Interviewer: The target is an IS110 family transposase from Hyphomicrobiales, possibly just one domain of it: MHQDTIGADISKDHIDLHRLPGGERLRIPNDRKGFVAILKWIGGLPIDRIVYEPTGAYHKAFERFMIAQGLPVGVTPPSTDA

The starting binder is a nanobody of 126 residues: QVQLVESGGGLVQAGGSLRLSCAVSGRTSNINTMGWFRQAPGKEREFVATIYVGIGLALYADSVKGRFTISRDTAKNMVFLQMNSLKIEDTALYYCAVRELKPISGSGGREATDYWGQGTQVTVSS

Computed backbone of the complex, before any changes:
Amino acid sequence: MHQDTIGADISKDHIDLHRLPGGERLRIPNDRKGFVAILKWIGGLPIDRIVYEPTGAYHKAFERFMIAQGLPVGVTPPSTDA
Amino acid sequence: QVQLVESGGGLVQAGGSLRLSCAVSGRTSNINTMGWFRQAPGKEREFVATIYVGIGLALYADSVKGRFTISRDTAKNMVFLQMNSLKIEDTALYYCAVRELKPISGSGGREATDYWGQGTQVTVSS
């Protein structure tokens, strides 16, 4: 069973996604149309998790949507060392 | 803890129809995604259809759009795949799969576990 990790760089108007280990990338609008596009891009099961760094409030709609769909979302620590 | 049993496969002529069923049992309260995948001999397993329970969104592989429909019966914990206008290239072993998503220790993180059925064979003849 392949297990991919998707990293998301979330900004006000866009979300930049990258999928590992394959290296595929996608940029979507930060709105419901973009969130649906992520679901199509993933292609259903299986995905290990979607990780992102929290940046202000711009991630909240994305997080709510993904959690509601049962996608395994989590936050990464800030880019600075703990 | 989650068991999946597919049924409804078989031999059918091209242009015909089949309905696959998947009975989901065990701990089902945290299942948020259900789907169908298929694998033809010598090929990698491919996505067919997924339903996202929270918003009722159904997504399909391009190769099956307009011909296949995923649906569910929440009361019976079943998921279905209605396959119409079948083609020879739809011949494959069809797998039901679900994703269970559970909170980790009350943190913001989630732990995903995928469960798969043993598959049901669909063979389309000319």

How does it sit on the target?

Designer: The prediction cannot place it reliably. All structures and binding effects here are computed, and none is measured. Residues are numbered sequentially along each chain, without an antibody numbering scheme. Each mutant is built on the best binder so far, the incumbent, and compared with it.

Interviewer: Would Y52L, in CDR2, be a step backward?

Designer: Yes, predicted binding worsens. Leucine removes the aromatic ring and hydroxyl, but neither version has a dependable pose, so contacts cannot explain the loss. The starting design stays.

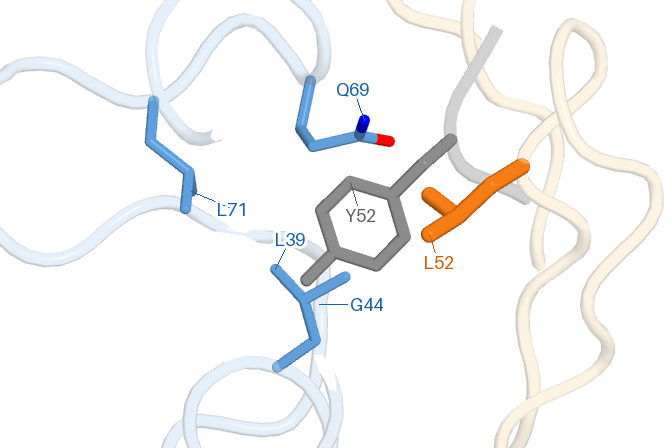
Y52L near target Leu39, Gly44, Gln69 and Leu71, with the old side chain gray, the new one orange and target residues blue. Each close-up shows one of several predicted models, with close polar atoms joined by dashes; the description keeps to bonds found in a majority of the models.

Interviewer: Does D114Y, in CDR3, outperform the starting design?

Designer: Yes, it is predicted to. The binder now settles into a pose, with its Tyr114 resting against target Pro46. An aromatic ring plausibly suits proline's nonpolar surface better than a charged aspartate does. This becomes the incumbent.

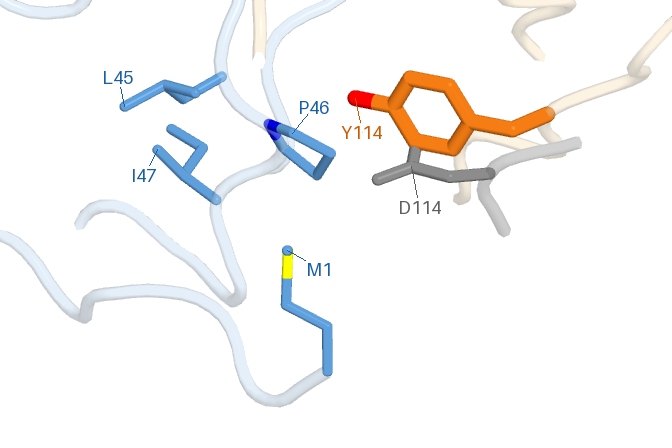
D114Y with target Met1, Leu45, Pro46 and Ile47.

Interviewer: Would G54A in CDR2 with R110Y in CDR3 count as affinity-maturing?

Designer: Yes, predicted affinity matures. Binder Tyr110 keeps the arginine's contact with target Ile67 and adds a backbone-to-backbone hydrogen bond with Val73, in a target strand. Binder Ala54 grazes target Ala68 and Gln69, where glycine had no lasting contact, and framework Arg45 reaches target Met1. The new hydrogen bond may help anchor the loop, but the credit belongs to the pair, and both carry forward.

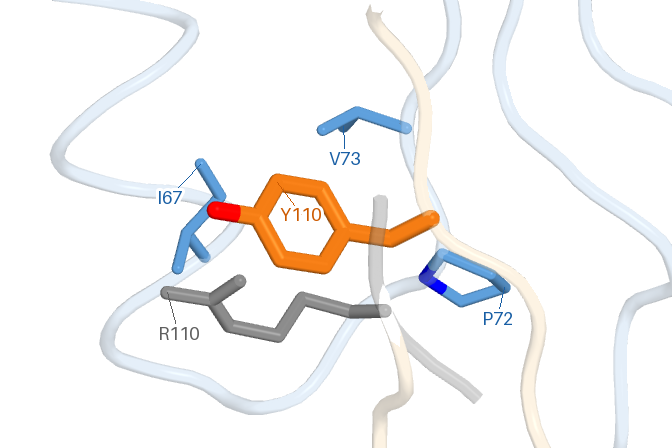
R110Y with target Ile67, Pro72 and Val73.

Interviewer: Would T33V, A54G, L59R and L101I together set the binder back?

Designer: Yes, modelled binding weakens and the pose becomes uncertain. In the incumbent, CDR1's Thr33 hydrogen-bonds to the backbone of target Gln69, which valine's side chain cannot do. Binder Leu59 lies against target Lys40 and Gly43, and Leu101 against target Ile67, Gly70, Leu71 and Pro72. The mutant adds charge at the first leucine, reshapes the second and removes the methyl at 54, so no single cause stands out.

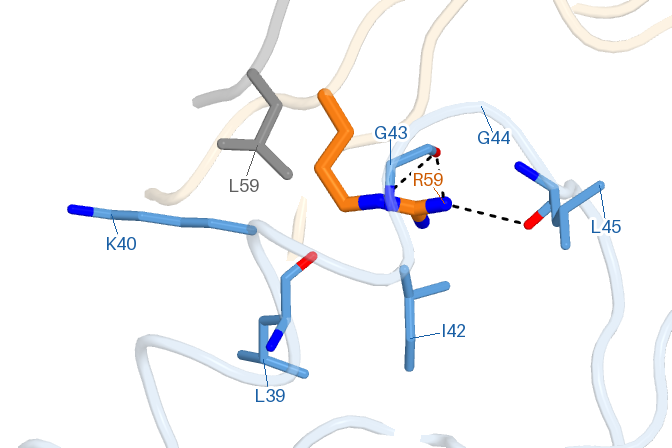
L59R with target Leu39, Lys40 and Ile42 through Leu45.

Interviewer: Is it correct that L57G, in CDR2, beats the incumbent?

Designer: No, it is predicted to bind far worse. Binder Leu57 covers Leu39 and Lys40 on a target helix, and with glycine no reliable pose remains. Losing that nonpolar cover, and perhaps loosening the loop, is the likely cost.

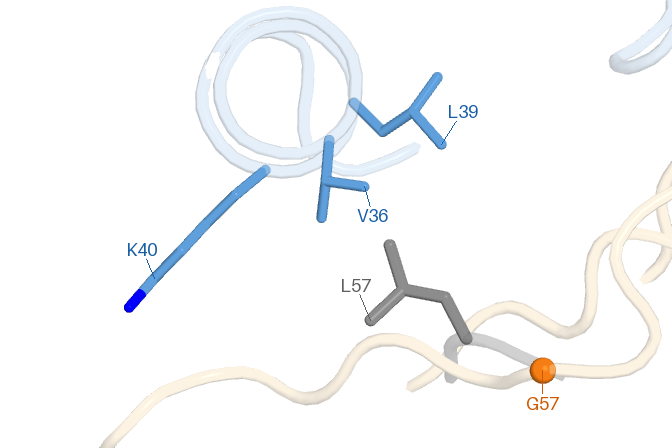
L57G with target Val36, Leu39 and Lys40.

Interviewer: Would A112I, in CDR3, mature affinity?

Designer: No, it erodes predicted affinity. Binder Ala112 sits against target Pro72, whereas the isoleucine mutant cannot be placed with confidence. I infer there is too little room for a larger, branched side chain, so alanine stays.

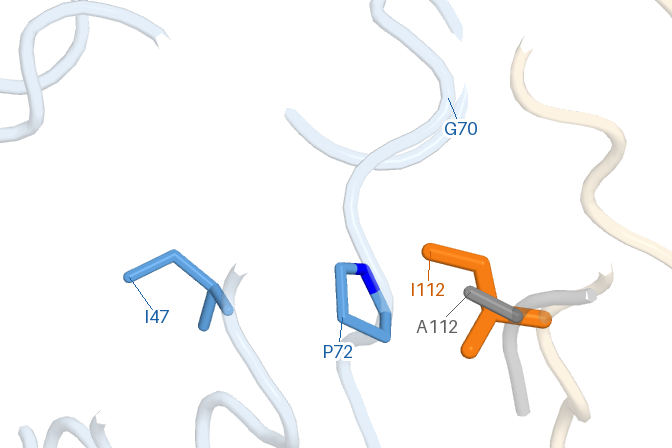
A112I with target Ile47, Gly70 and Pro72.

Interviewer: Would L101F, also in CDR3, be a step backward?

Designer: Yes, computed binding worsens. Phenylalanine still touches target Ile67 and Gly70 but loses leucine's contacts with Leu71 and Pro72. Binder Asn32 gains target Gly70, while binder Thr33 loses its hydrogen bond. This site appears to need leucine's shape as well as its nonpolar character.

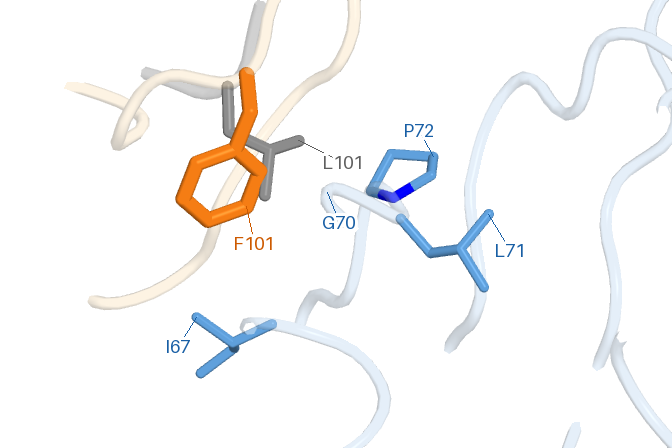
L101F with target Ile67, Gly70, Leu71 and Pro72.

Interviewer: Does A54F outperform the incumbent?

Designer: No, it underperforms by a wide margin in the prediction. Binder Ala54 only skims target Ala68 and Gln69, and phenylalanine leaves the pose unresolved. A light contact need not mean spare room: the ring may crowd the helix end or distort CDR2.

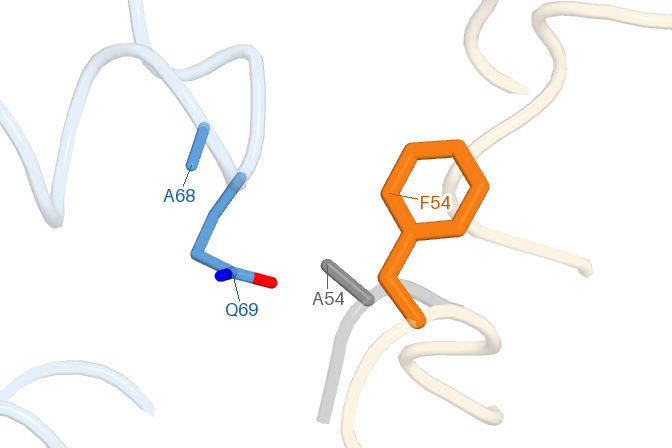
A54F with target Ala68 and Gln69.

Interviewer: Would Y52I, I55S, L57I and L59R, all in CDR2, be affinity-maturing?

Designer: No, predicted affinity falls sharply, and the binder has no clear placement. In the incumbent, Tyr52 bridges target Leu39 and Gln69, Ile55 meets target Phe65 and Gln69, and the two leucines cover target Leu39, Lys40 and Gly43. Changing shape, polarity and charge at once probably disrupts this largely nonpolar face.

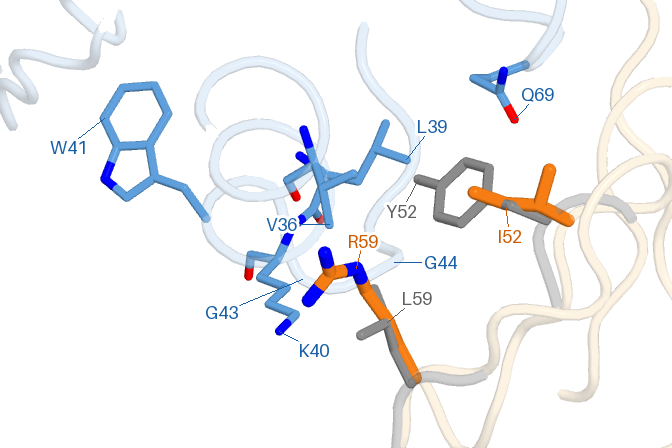
L59R and Y52I, laid onto the earlier design's pose, with target residues including Leu39, Lys40, Gly43 and Gln69.

Interviewer: Would Y52P, L57R, Y110F and Y114M be a step backward?

Designer: Yes, a large one by prediction, with no trustworthy pose. Proline removes the ring spanning target Leu39 and Gln69, and arginine brings positive charge near target Lys40. In CDR3, the mutant alters the tyrosine at target Ile67 and Val73 and replaces Tyr114, which touches target Pro46 and hydrogen-bonds to the target's Ile47 backbone. Any of these could contribute.

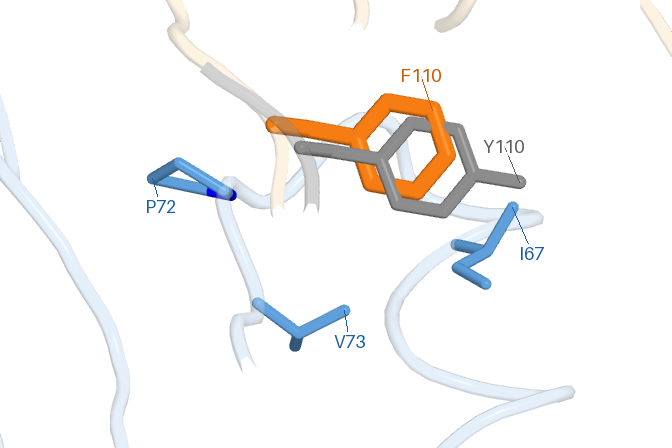
Y110F with target Ile67, Pro72 and Val73.

Interviewer: Is it correct that L57T, L59F, Y110G and Y114K together outperform the incumbent?

Designer: No, this mutant is expected to bind much more weakly, and its position is undetermined. Both CDR2 leucines beside target Lys40 are replaced, as are the rings against target Ile67 and Pro46. Disturbing the packing of both loops is a plausible cause, though the mutations cannot be separated.

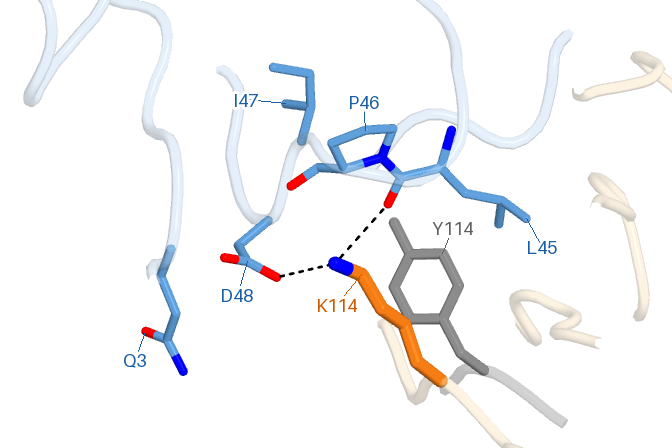
Y114K with target Gln3, Leu45, Pro46, Ile47 and Asp48.

Interviewer: Would N32A in CDR1, with K102R, P103Y and Y114D in CDR3, mature affinity?

Designer: No, modelled affinity declines. Binder Asn32 leans on target Gln69, while alanine only brushes that area. Positions 102 and 103 make no lasting contact before or after. Aspartate at 114 gives up target Pro46 and Ile47. The binder also loses Thr33's hydrogen bond and the framework contacts of Phe37 with target Pro46 and Arg45 with target Met1. Undoing the earlier D114Y gain probably accounts for some of the decline.

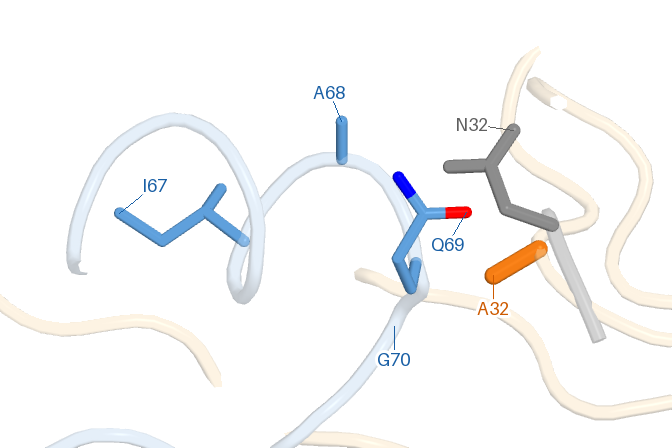
N32A with target Ile67, Ala68, Gln69 and Gly70.

Interviewer: Would R99Q, in CDR3, be a step backward?

Designer: No, a predicted step forward, and it is kept. Glutamine preserves arginine's hydrogen bond to the backbone of target Gly70 and also nestles against that residue. Binder Asn32 gains target Gly70 and binder Tyr110 gains packing with target Val73, although binder Thr33 loses its hydrogen bond. A shorter, neutral donor may let the loops sit closer.

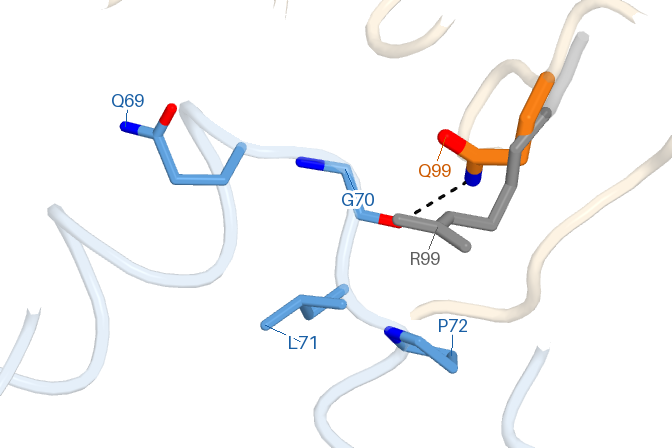
R99Q with target Gln69, Gly70, Leu71 and Pro72.

Interviewer: Does E111R, in the same loop, outperform that incumbent?

Designer: Yes, it does in the prediction, and it carries forward. Glutamate grazes target Arg49 and Pro72, and arginine grazes only Pro72. Binder Tyr110 loses a backbone hydrogen bond to target Arg49, and binder Ala112 loses target Pro72. The contacts do not explain this gain.

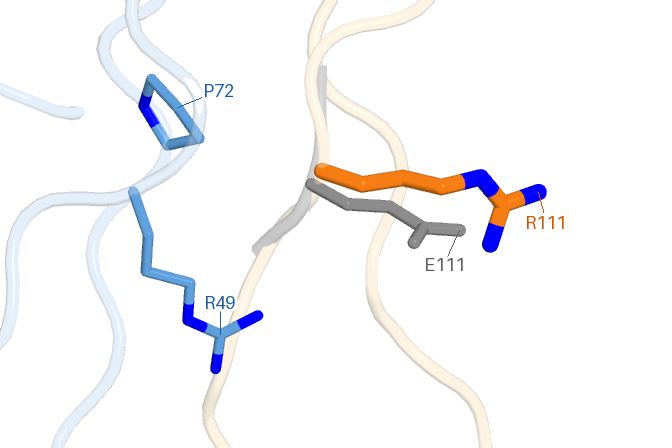
E111R with target Arg49 and Pro72.

Interviewer: Would Y52R, I55P, G109Y and Y114F be affinity-maturing?

Designer: No, computed affinity drops steeply and the pose is no longer credible. Arginine replaces the ring lying against target Leu39, Gly44 and Gln69, and proline constrains CDR2 where isoleucine meets target Gln69. Tyrosine adds bulk where binder Gly109 skims target Val73 and Gly74, and the ring at target Pro46 loses its hydroxyl. Blame cannot be assigned to any one of them.

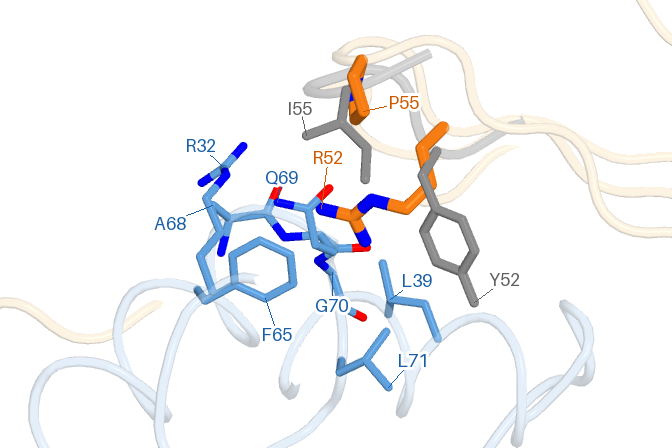
Y52R and I55P, laid onto the earlier design's pose, with target residues including Leu39, Phe65 and Gln69.

Interviewer: Would L59I alone be a step backward?

Designer: Yes, predicted binding worsens, so leucine stays. Isoleucine keeps target Lys40 and Gly43 but misses Gly44, although binder Ala112 regains target Pro72. The two side chains are isomers, so the branch position probably matters: leucine seems to lie better over the exposed backbone of these glycines.

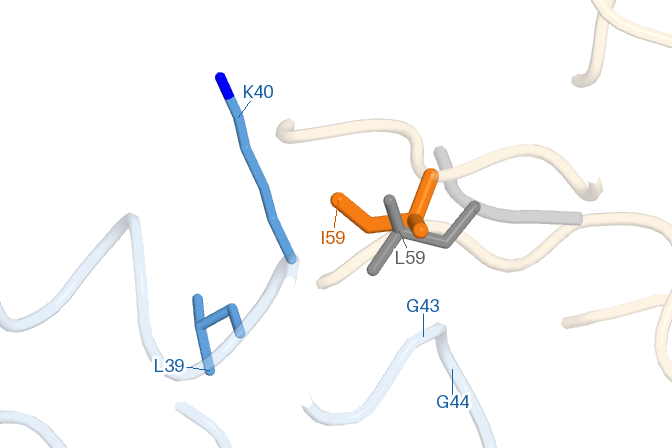
L59I with target Leu39, Lys40, Gly43 and Gly44.

Interviewer: Is it correct that L57D, L59V, L101Q and Y110F together beat the incumbent?

Designer: No, they are predicted to fall far short. Binder Asp57 loses target Leu39 and Lys40, despite the lysine's opposite charge, and Val59 misses target Gly44. Binder Gln101 hydrogen-bonds to the backbone of target Ile67 and Leu71 but no longer packs against Leu71 or Pro72. Binder Phe110 keeps target Ile67 and the backbone bond to Val73, but loses its packing with Val73. Other contacts shift both ways, including a new hydrogen bond from binder Tyr114 to target Ile47. The added hydrogen bonds apparently do not repay the lost packing.

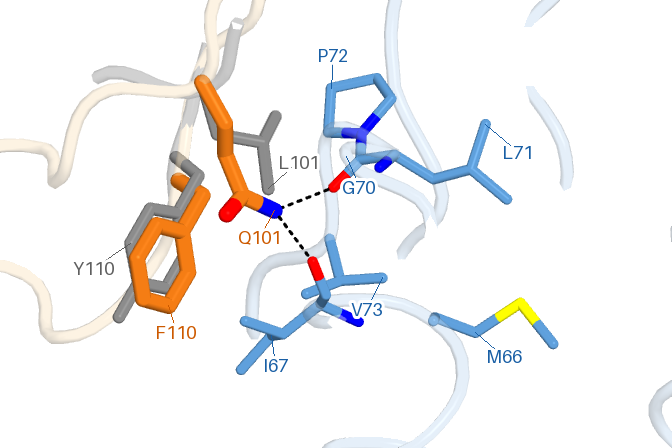
L101Q and Y110F with target Met66, Ile67 and Gly70 through Val73.

Interviewer: Would N32K in CDR1, with S105P, S107T and T113I in CDR3, mature affinity?

Designer: Yes, predicted affinity improves, and the whole set is kept. Binder Lys32 touches target Gln69 and Gly70, just as asparagine does. The CDR3 positions make no lasting target contact before or after, and binder Gln99 loses its packing with target Gly70. Proline and the branched residues might steady the loop, but the contacts leave the gain unexplained.

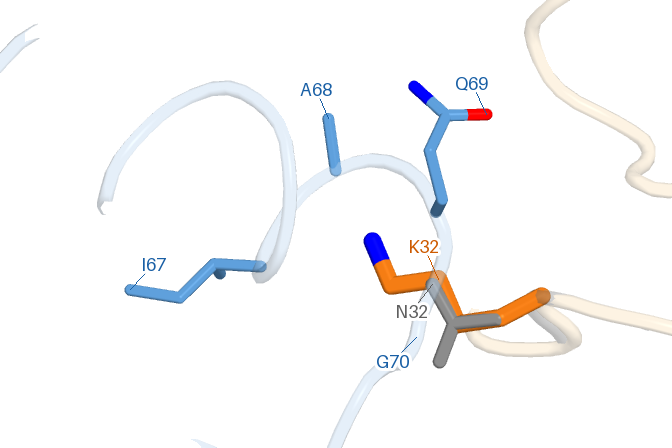
N32K with target Ile67, Ala68, Gln69 and Gly70.

Interviewer: Which design comes out best overall?

Designer: That last mutant, which carries N32K, G54A, R99Q, S105P, S107T, R110Y, E111R, T113I and D114Y. It is predicted to bind far better than the start, with a confidently modelled interface.

Its sequence is: QVQLVESGGGLVQAGGSLRLSCAVSGRTSNIKTMGWFRQAPGKEREFVATIYVAIGLALYADSVKGRFTISRDTAKNMVFLQMNSLKIEDTALYYCAVQELKPIPGTGGYRAIYYWGQGTQVTVSS

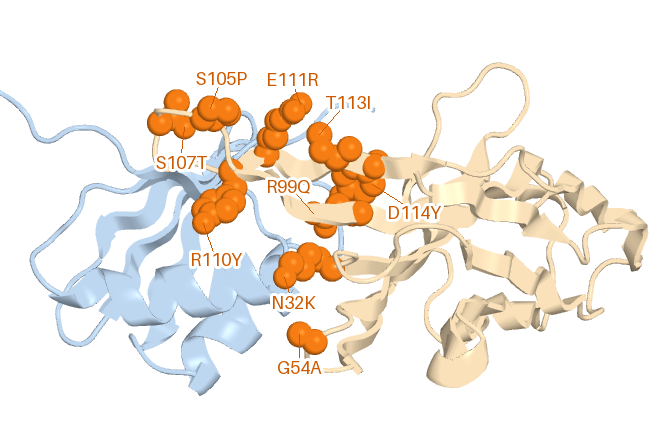
The whole final complex, with the target pale blue, the binder pale orange and side chains that differ from the start as orange spheres.

Interviewer: What does this target want from a binder?

Designer: The predictions favor closely fitted, mostly nonpolar cover over two neighboring stretches. The first runs from target Leu39 to Pro46. It suits leucines at binder positions 57 and 59, tyrosine at 52, and tyrosine at 114 against target Pro46, supported by binder Thr50 and framework Phe37 and Phe47.

The second runs from target Ile67 to Val73. There the predictions favor leucine at binder position 101, a neutral hydrogen-bond donor such as glutamine at 99 for the target's Gly70 backbone, and tyrosine at 110, which touches target Ile67 and pairs backbones with Val73. Binder Lys32, Tyr52 and Ile55 gather around target Gln69. Arg111 is favored too, for no clear structural reason.

They disfavor bulk at binder positions 54 and 112, stripping the side chain from 57, and even conservative nonpolar swaps at 59 and 101. Trading those leucines for polar or charged residues also looks unpromising, though that evidence comes only from combined mutations.